Engineer: The target is a DUF6714 family protein from an unclassified Pseudomonas: MNWLEESKSLFATPRPDHFTNYQHCEECFEQDQTLLNSTIDDIGMEELGNPGWDPMCFVEPEGLIYYFPALVRLCLESSEEWSYIGQFLFHISYDGPQNRHVLTFSEAQRDFVVRFLDYLLETRAELISLYGEDDQLFAAIRIWSGQA

The starting design is a 70-residue minibinder: GFEEVIREVLRMLGVEDEEFARELEPLLLEMLRSGAHLTKKMWKIVEKYGSKEQQSIFPDVAIFVRKAID

Computed backbone of the complex, before any changes:
């Protein structure tokens, strides 16, 4: 299974004109500009890799759907040198079952998330443990499988 | 009110250091009064004074503050 290709198919949507509530304040505008100046294929840890300044914390649900394949790619590329998995897990698990994305994704997209989380558990367990993210992964699995 | 939000942020982070609190409280008050996100400044304070554990929960704190502003 090519996870990145499947994610691009399941999450294919028109590019939004704006990704954030960009008129709210300077930070919302700046994060919107970062996402407007990026692409799914090119966005990387230079834009997303600071957990204190991640555009995905500012994005409207439509924008997270649009960029979701990039998040999948970064999780797959994660290593001991750098990892996006913890930030990814945060975006999809904060607020538990009331997470904006849990509430917004289609059934097919939710099924993808559960399958992808199981894949990360099966293939990245040592990396996840190195970063201390085991509990967060299990919580995300419970939330998205409806067992939270 | 604003005092309750500030108290909860300090509780979430586990802030016990007086200098950490003195740096963070005025910024939180500014954010609440102005309605603007000042996430970069908040992160710089947490980076300077916070342990790795405190830094790891920053996204949860930032979301909580954002909800209080909105």
């Amino acid at each position: 299974m090519n996870w990145l290709e499947e994610s691009k198919s399941l999450f294919a949507t028109p590019r939004p004109d704006h990704f954030t509530n960009y008129q709210h304040c300077e930070e919302c505008f700046e994060q919107d500009q970062t996402l407007l100046n990026s692409t799914i294929d090119d966005i990387g840890m230079e834009e997303l890799g600071n957990p204190g300044w991640d555009p995905m914390c500012f994005v409207e649900p439509e924008g997270l759907i649009y960029y979701f394949p990039a998040l999948v790619r970064l999780c797959l590329e994660s290593s001991e040198e750098w990892s996006y998995i913890g930030q990814f897990l945060f975006h999809i698990s904060y607020d538990g079952p009331q997470n904006r994305h849990v509430l917004t994704f289609s059934e097919a997209q939710r099924d993808f998330v559960v399958r992808f989380l199981d894949y990360l558990l099966e293939t990245r367990a040592e990396l996840i443990s190195l970063y201390g993210e085991d509990d967060q992964l299990f919580a995300a699995i419970r939330i998205w499988s409806g067992q939270a | 009110g604003f005092e309750e939000v500030i108290r909860e942020v300090l509780r979430m982070l586990g802030v016990e250091d007086e200098e950490f609190a003195r740096e963070l409280e005025p910024l939180l008050l500014e954010m609440l009064r102005s309605g603007a996100h000042l996430t970069k400044k908040m992160w710089k304070i947490v980076e300077k004074y916070g342990s790795k554990e405190q830094q790891s929960i920053f996204p949860d704190v930032a979301i909580f503050v954002r909800k209080a502003i909105d």

How does it sit?

Analyst: All structures and binding changes here are computed predictions, not measurements. The binder's loop residues Gly35 and His37 lie against the target's His24 to Glu27 stretch. In its third helix, Thr39 and Lys40 meet target Glu27, Glu30 and Trp53, while Trp43 rests on target Gly52. Its fourth helix lays Phe58 on that glycine too, sets Pro59, Asp60 and Ile63 around target Phe90, and extends Arg66 to target Cys57 and Lys67 to target Asp95.

Engineer: Does aspartate 60 to tryptophan help, hurt or make no difference?

Analyst: It helps predicted binding and is carried forward. Asp60 lies against target Phe90; Trp60 keeps that contact and reaches target Gln136. A broad aromatic ring is probably a better neighbor for phenylalanine than a charged carboxylate.

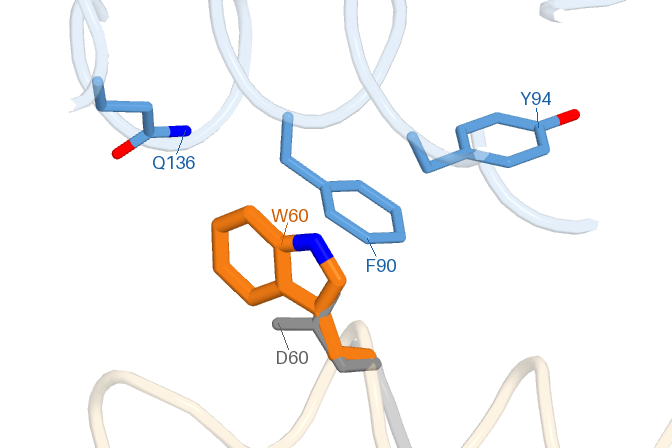
Aspartate 60 to tryptophan, with the old side chain gray, the new one orange, and target Phe90, Tyr94 and Gln136 blue. Here and below, any dashes link polar atoms that lie close in one sampled model; some don't hold up in repeat predictions, and the text doesn't count them.

Engineer: If the binder also carried phenylalanine 58 to leucine and tryptophan 60 to tyrosine, would binding get stronger?

Analyst: No, it is predicted to weaken greatly. Leu58 still touches target Gly52, and Tyr60 meets target Phe90 and hydrogen-bonds to Gln136. Contacts even appear elsewhere, so the loss has no clear explanation, though both side chains are smaller.

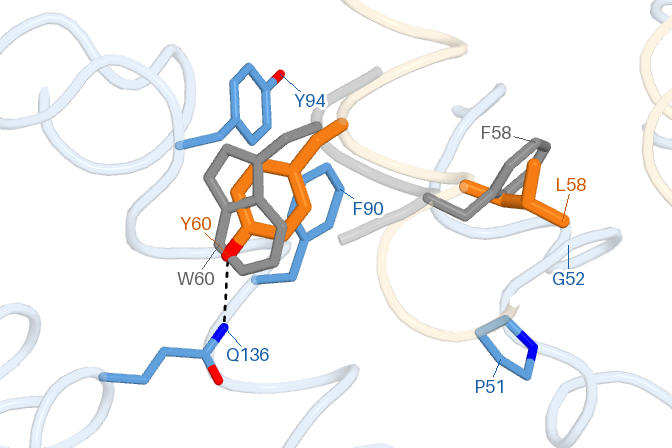
Tryptophan 60 to tyrosine and phenylalanine 58 to leucine, with target Gly52, Phe90 and Gln136.

Engineer: Does a variant with lysine 40 to proline and isoleucine 63 to leucine bind more tightly than the best design so far?

Analyst: No, far less tightly in the prediction. Pro40 loses the salt bridge to target Glu30 and the backbone hydrogen bond to Glu27, as fits a residue with neither charge nor amide hydrogen. Leu63 keeps target Phe90 but loses Tyr94. The binder also shifts, taking its loop off target His24 and Cys25. Either substitution could contribute.

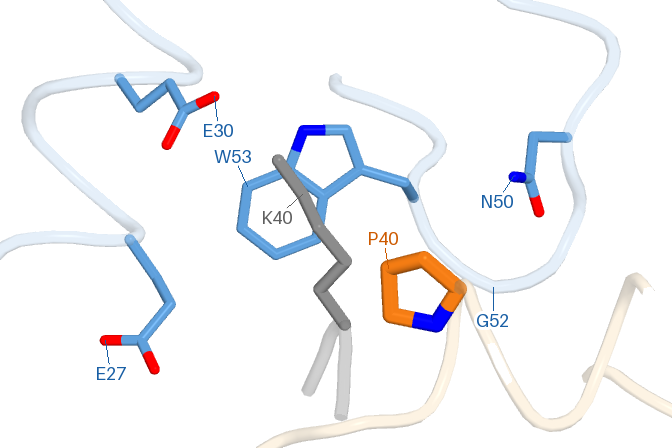
Lysine 40 to proline, with target Glu27, Glu30 and Trp53.

Engineer: Lysine 67 to glutamate with aspartate 70 to asparagine: keep or toss?

Analyst: Toss; modelled binding worsens sharply. The salt bridge to target Asp95 disappears, and binder Trp60 loses target Gln136. Asp70, at the binder's tail, only grazes target His24 to begin with, so the charge reversal is the likelier cause.

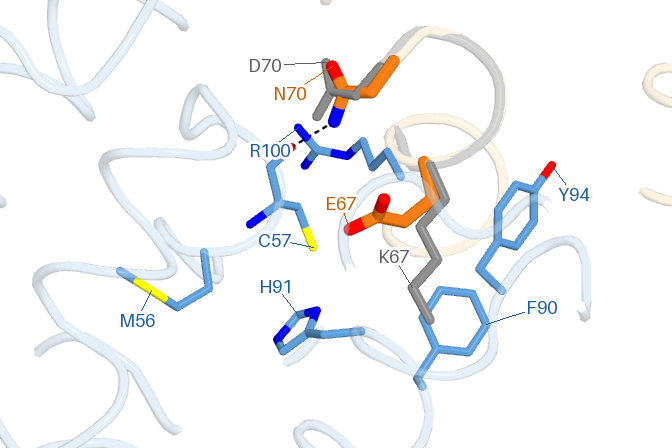
Lysine 67 to glutamate and aspartate 70 to asparagine, with the old binder overlaid on the new pose near target Phe90, Tyr94 and Arg100.

Engineer: Could proline 59 to leucine with isoleucine 63 to alanine cost the binder some grip?

Analyst: No, the predicted grip tightens, and both join Trp60 in the best design so far. Pro59 touches only target Phe90, whereas Leu59 also reaches Pro51 and Gln87. Ala63 gives up target Tyr94, but binder Trp60 picks it up. Leucine may fill the surface better while alanine makes room for tryptophan, though their effects can't be separated.

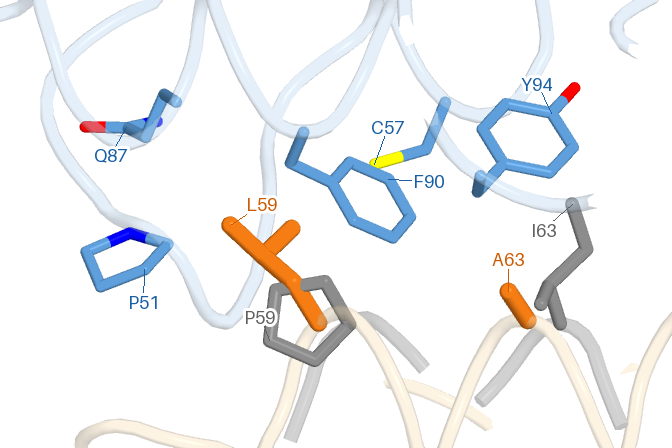
Proline 59 to leucine and isoleucine 63 to alanine, with target Pro51, Gln87, Phe90 and Tyr94.

Engineer: Suppose leucine 59 to proline and arginine 66 to proline were introduced. What would happen?

Analyst: Binding is expected to weaken a great deal. Pro59 no longer reaches target Gln87, and Pro66 loses arginine's contact with target Cys57. A proline late in the fourth helix may also disrupt its backbone hydrogen bonding.

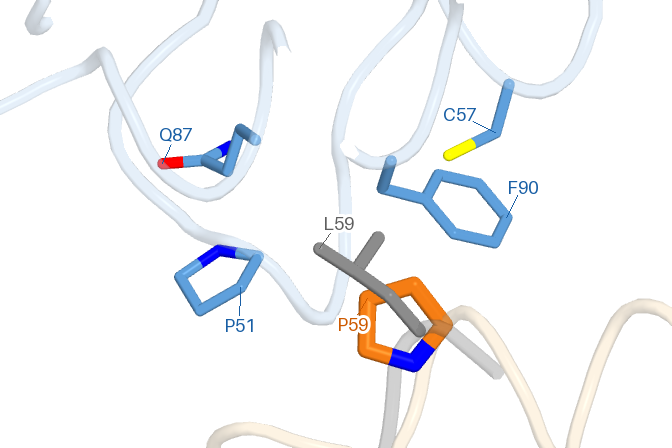
Leucine 59 to proline, with target Pro51, Cys57, Gln87 and Phe90.

Engineer: How would you rate leucine 59 to valine with isoleucine 69 to threonine?

Analyst: It hurts predicted binding badly. The shorter Val59 keeps target Phe90 but loses Pro51 and Gln87. Near the helix end, Thr69 drops a faint contact with target His24. Lost reach at 59 is a plausible cause, but it isn't isolated.

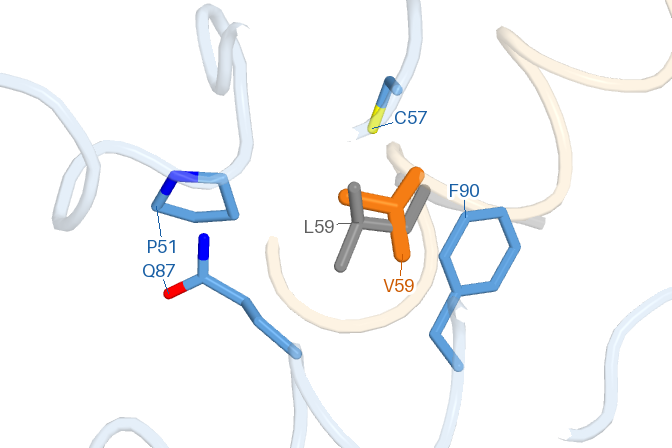
Leucine 59 to valine, with target Pro51, Gln87 and Phe90.

Engineer: Would lysine 67 to valine strengthen binding?

Analyst: No, computed binding falls steeply. Val67 merely brushes target Tyr94 and cannot form the salt bridge to Asp95. As the only substitution, it suggests that this position needs lysine's long, positively charged side chain.

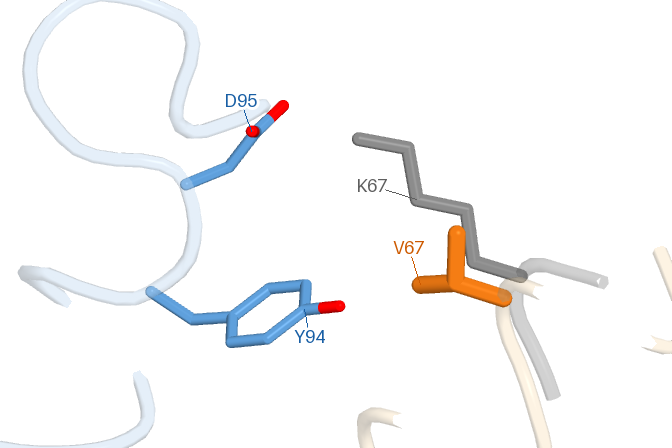
Lysine 67 to valine, with target Tyr94 and Asp95.

Engineer: Does the variant with leucine 59 to phenylalanine and lysine 67 to glutamine bind more tightly?

Analyst: No, it is modelled as binding much less tightly. Phe59 touches the same target residues as leucine, while Gln67 makes a hydrogen bond to target Asp95 in place of the salt bridge. A neutral partner may be a poor replacement for a charged one, though the ring at 59 could also fit less well.

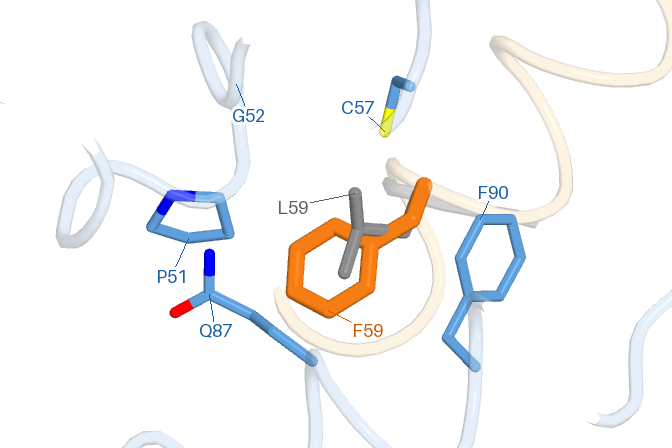
Leucine 59 to phenylalanine, with target Pro51, Gln87 and Phe90.

Engineer: Keep or toss glycine 35 to asparagine with leucine 38 to alanine?

Analyst: Toss; predicted binding is far worse. Asn35 loses the backbone hydrogen bond to target His24, and Ala38 loses a light touch on target Glu27. The pose moves, with binder His37 leaving target His24, Cys25 and Glu27 for Glu30 and Trp53. The loop's shape may depend on glycine's backbone freedom, leucine's bulk, or both.

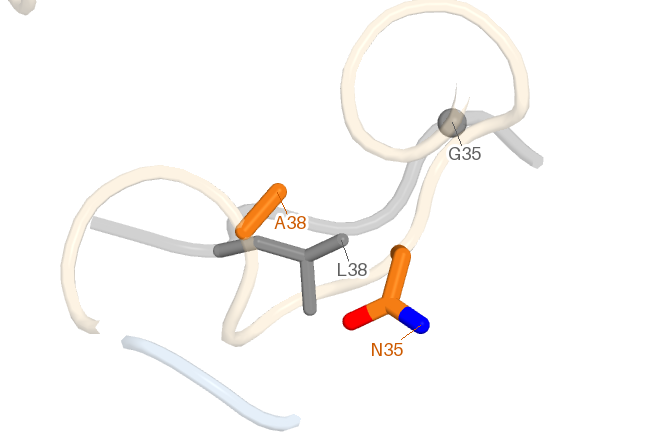
Glycine 35 to asparagine and leucine 38 to alanine, with the old binder overlaid on the new pose and no target residue near enough to draw.

Engineer: Could phenylalanine 58 to histidine loosen the grip?

Analyst: Yes, the predicted grip loosens greatly. Phe58 rests on target Gly52, but the variant cannot be placed reliably, so its contacts are unknown. Glycine leaves the backbone exposed, and a large nonpolar ring may cover it better than histidine or the earlier leucine.

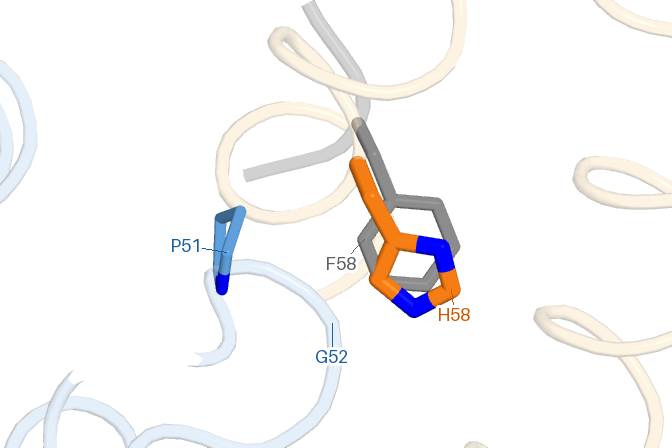
Phenylalanine 58 to histidine, with target Pro51 and Gly52.

Engineer: What would happen with threonine 39 to methionine?

Analyst: Binding is expected to be much weaker, and no dependable pose emerges. Thr39 hydrogen-bonds to target Glu27 through both backbone and side chain. Methionine is longer and has no hydroxyl, so it probably cannot reproduce that arrangement.

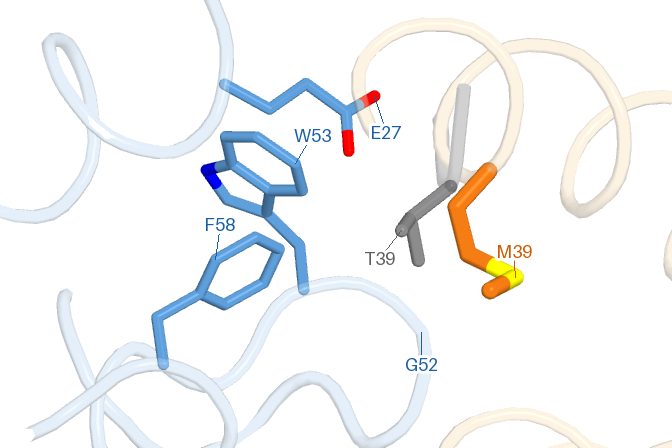
Threonine 39 to methionine, overlaid on the earlier design's pose beside target Glu27, Gly52 and Trp53.

Engineer: Leucine 59 to valine with lysine 67 to serine: helpful, harmful or neutral?

Analyst: Very harmful to computed binding. Val59 touches target Pro51 and Phe90 here but misses Gln87, and Ser67 has no lasting target contact. Losing the bridge to target Asp95 could be enough, judging by valine at 67.

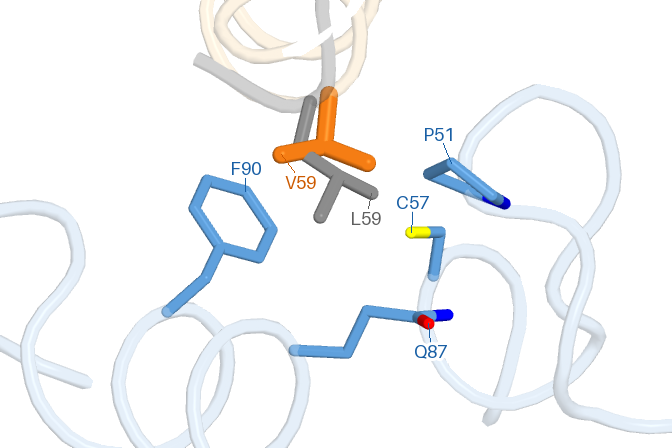
Leucine 59 to valine, with target Pro51, Cys57, Gln87 and Phe90.

Engineer: If the binder carried histidine 37 to tyrosine and lysine 40 to arginine, would binding get stronger?

Analyst: Yes, it is predicted to strengthen, and both are carried forward. Tyr37 keeps histidine's contacts with the target's His24, Cys25, Glu27 and Phe58, and adds Cys28. Arg40 preserves the backbone bond to target Glu27, the salt bridge to Glu30 and the contact with Trp53. The larger ring may cover this patch more fully, but arginine could contribute too.

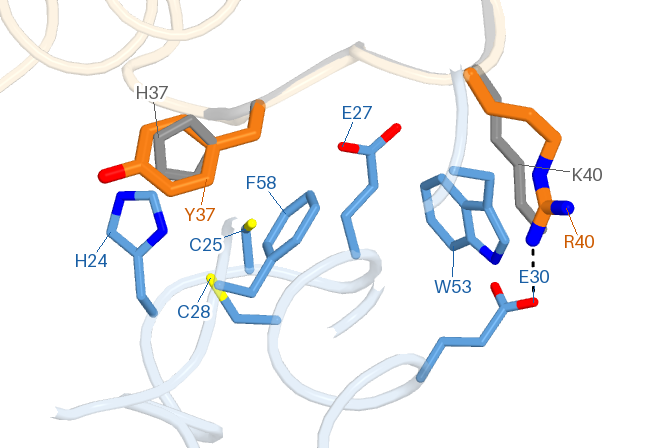
Histidine 37 to tyrosine and lysine 40 to arginine, with target His24, Glu27, Cys28, Glu30 and Trp53.

Engineer: Does the threonine 39 to phenylalanine variant bind more tightly than the best design so far?

Analyst: No, far less tightly by prediction, and its placement is uncertain. Like methionine, phenylalanine adds bulk and removes the hydroxyl that bonds to target Glu27, which again suggests a need for something small and polar.

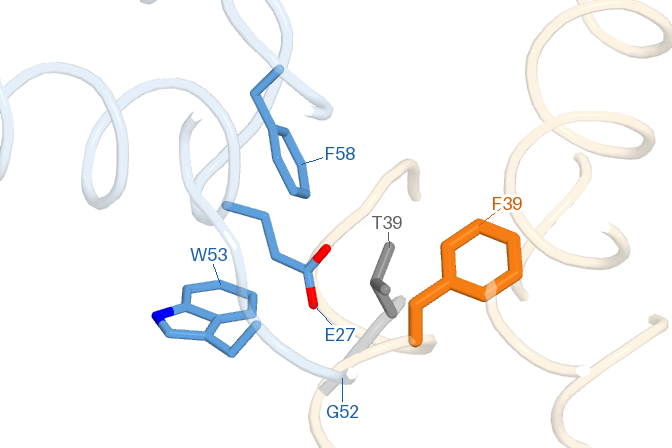
Threonine 39 to phenylalanine, overlaid on the earlier design's pose beside target Glu27, Gly52 and Trp53.

Engineer: And threonine 39 to phenylalanine together with leucine 59 to proline: keep or toss?

Analyst: Toss; modelled binding drops heavily. Phe39 lies against target Gly52 without threonine's hydrogen bonds to Glu27, and Pro59 loses target Gln87. The new contact apparently doesn't repay those losses.

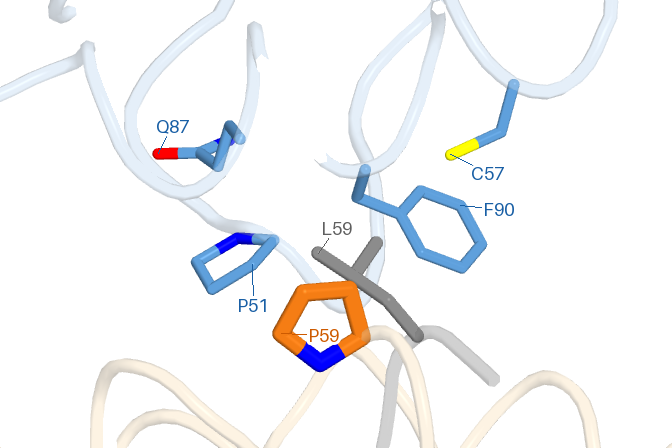
Leucine 59 to proline, with target Pro51, Gln87 and Phe90.

Engineer: Could phenylalanine 64 to tryptophan cost any grip?

Analyst: No, the predicted grip stays about the same, so Phe64 remains. It sits in the fourth helix and just grazes target Tyr94. Trp64 makes a backbone hydrogen bond to that residue, without evident benefit.

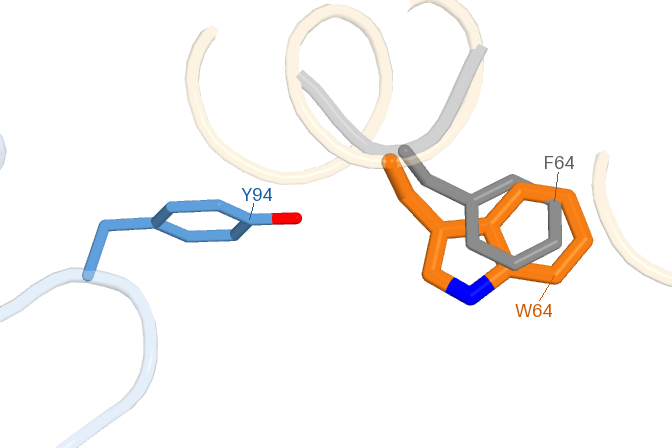
Phenylalanine 64 to tryptophan, with target Tyr94.

Engineer: Which design is best overall?

Analyst: The one with histidine 37 to tyrosine, lysine 40 to arginine, proline 59 to leucine, aspartate 60 to tryptophan and isoleucine 63 to alanine. It is predicted to bind far better than the start, with a confidently modelled interface.

Its sequence is: GFEEVIREVLRMLGVEDEEFARELEPLLLEMLRSGAYLTRKMWKIVEKYGSKEQQSIFLWVAAFVRKAID

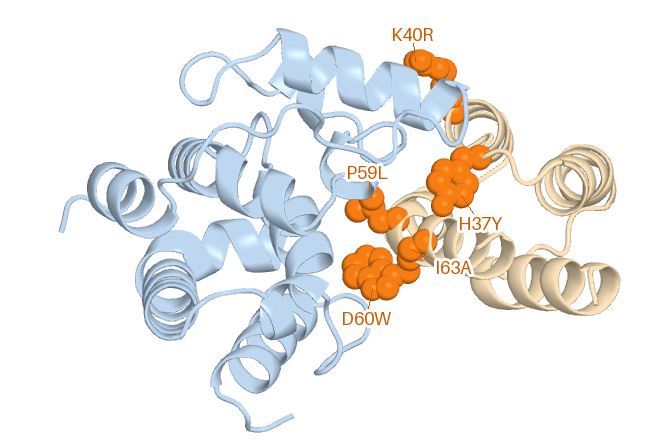
The final complex, with the target pale blue, the binder pale orange and side chains that differ from the start as orange spheres.

Engineer: What does this target want from a binder?

Analyst: Around target Phe90, the predictions favor nonpolar packing: tryptophan at binder position 60, with leucine at 59 and a small alanine at 63, a pair that improves the design jointly. They also favor phenylalanine at 58 over target Gly52, alongside binder Trp43, which goes untested.

For the target's acidic residues, they favor a small hydrogen-bonding threonine at 39 for Glu27, and positive side chains at 40 for Glu30 and at 67 for Asp95. In the binder's loop, they favor keeping Gly35 and Leu38, and placing tyrosine at 37, whose benefit is seen only together with Arg40.

They argue most directly against bulk at 39, histidine at 58 and loss of the charge at 67. Proline at 40 or 66 and shorter side chains at 59 also look unfavorable, though that evidence comes from paired substitutions.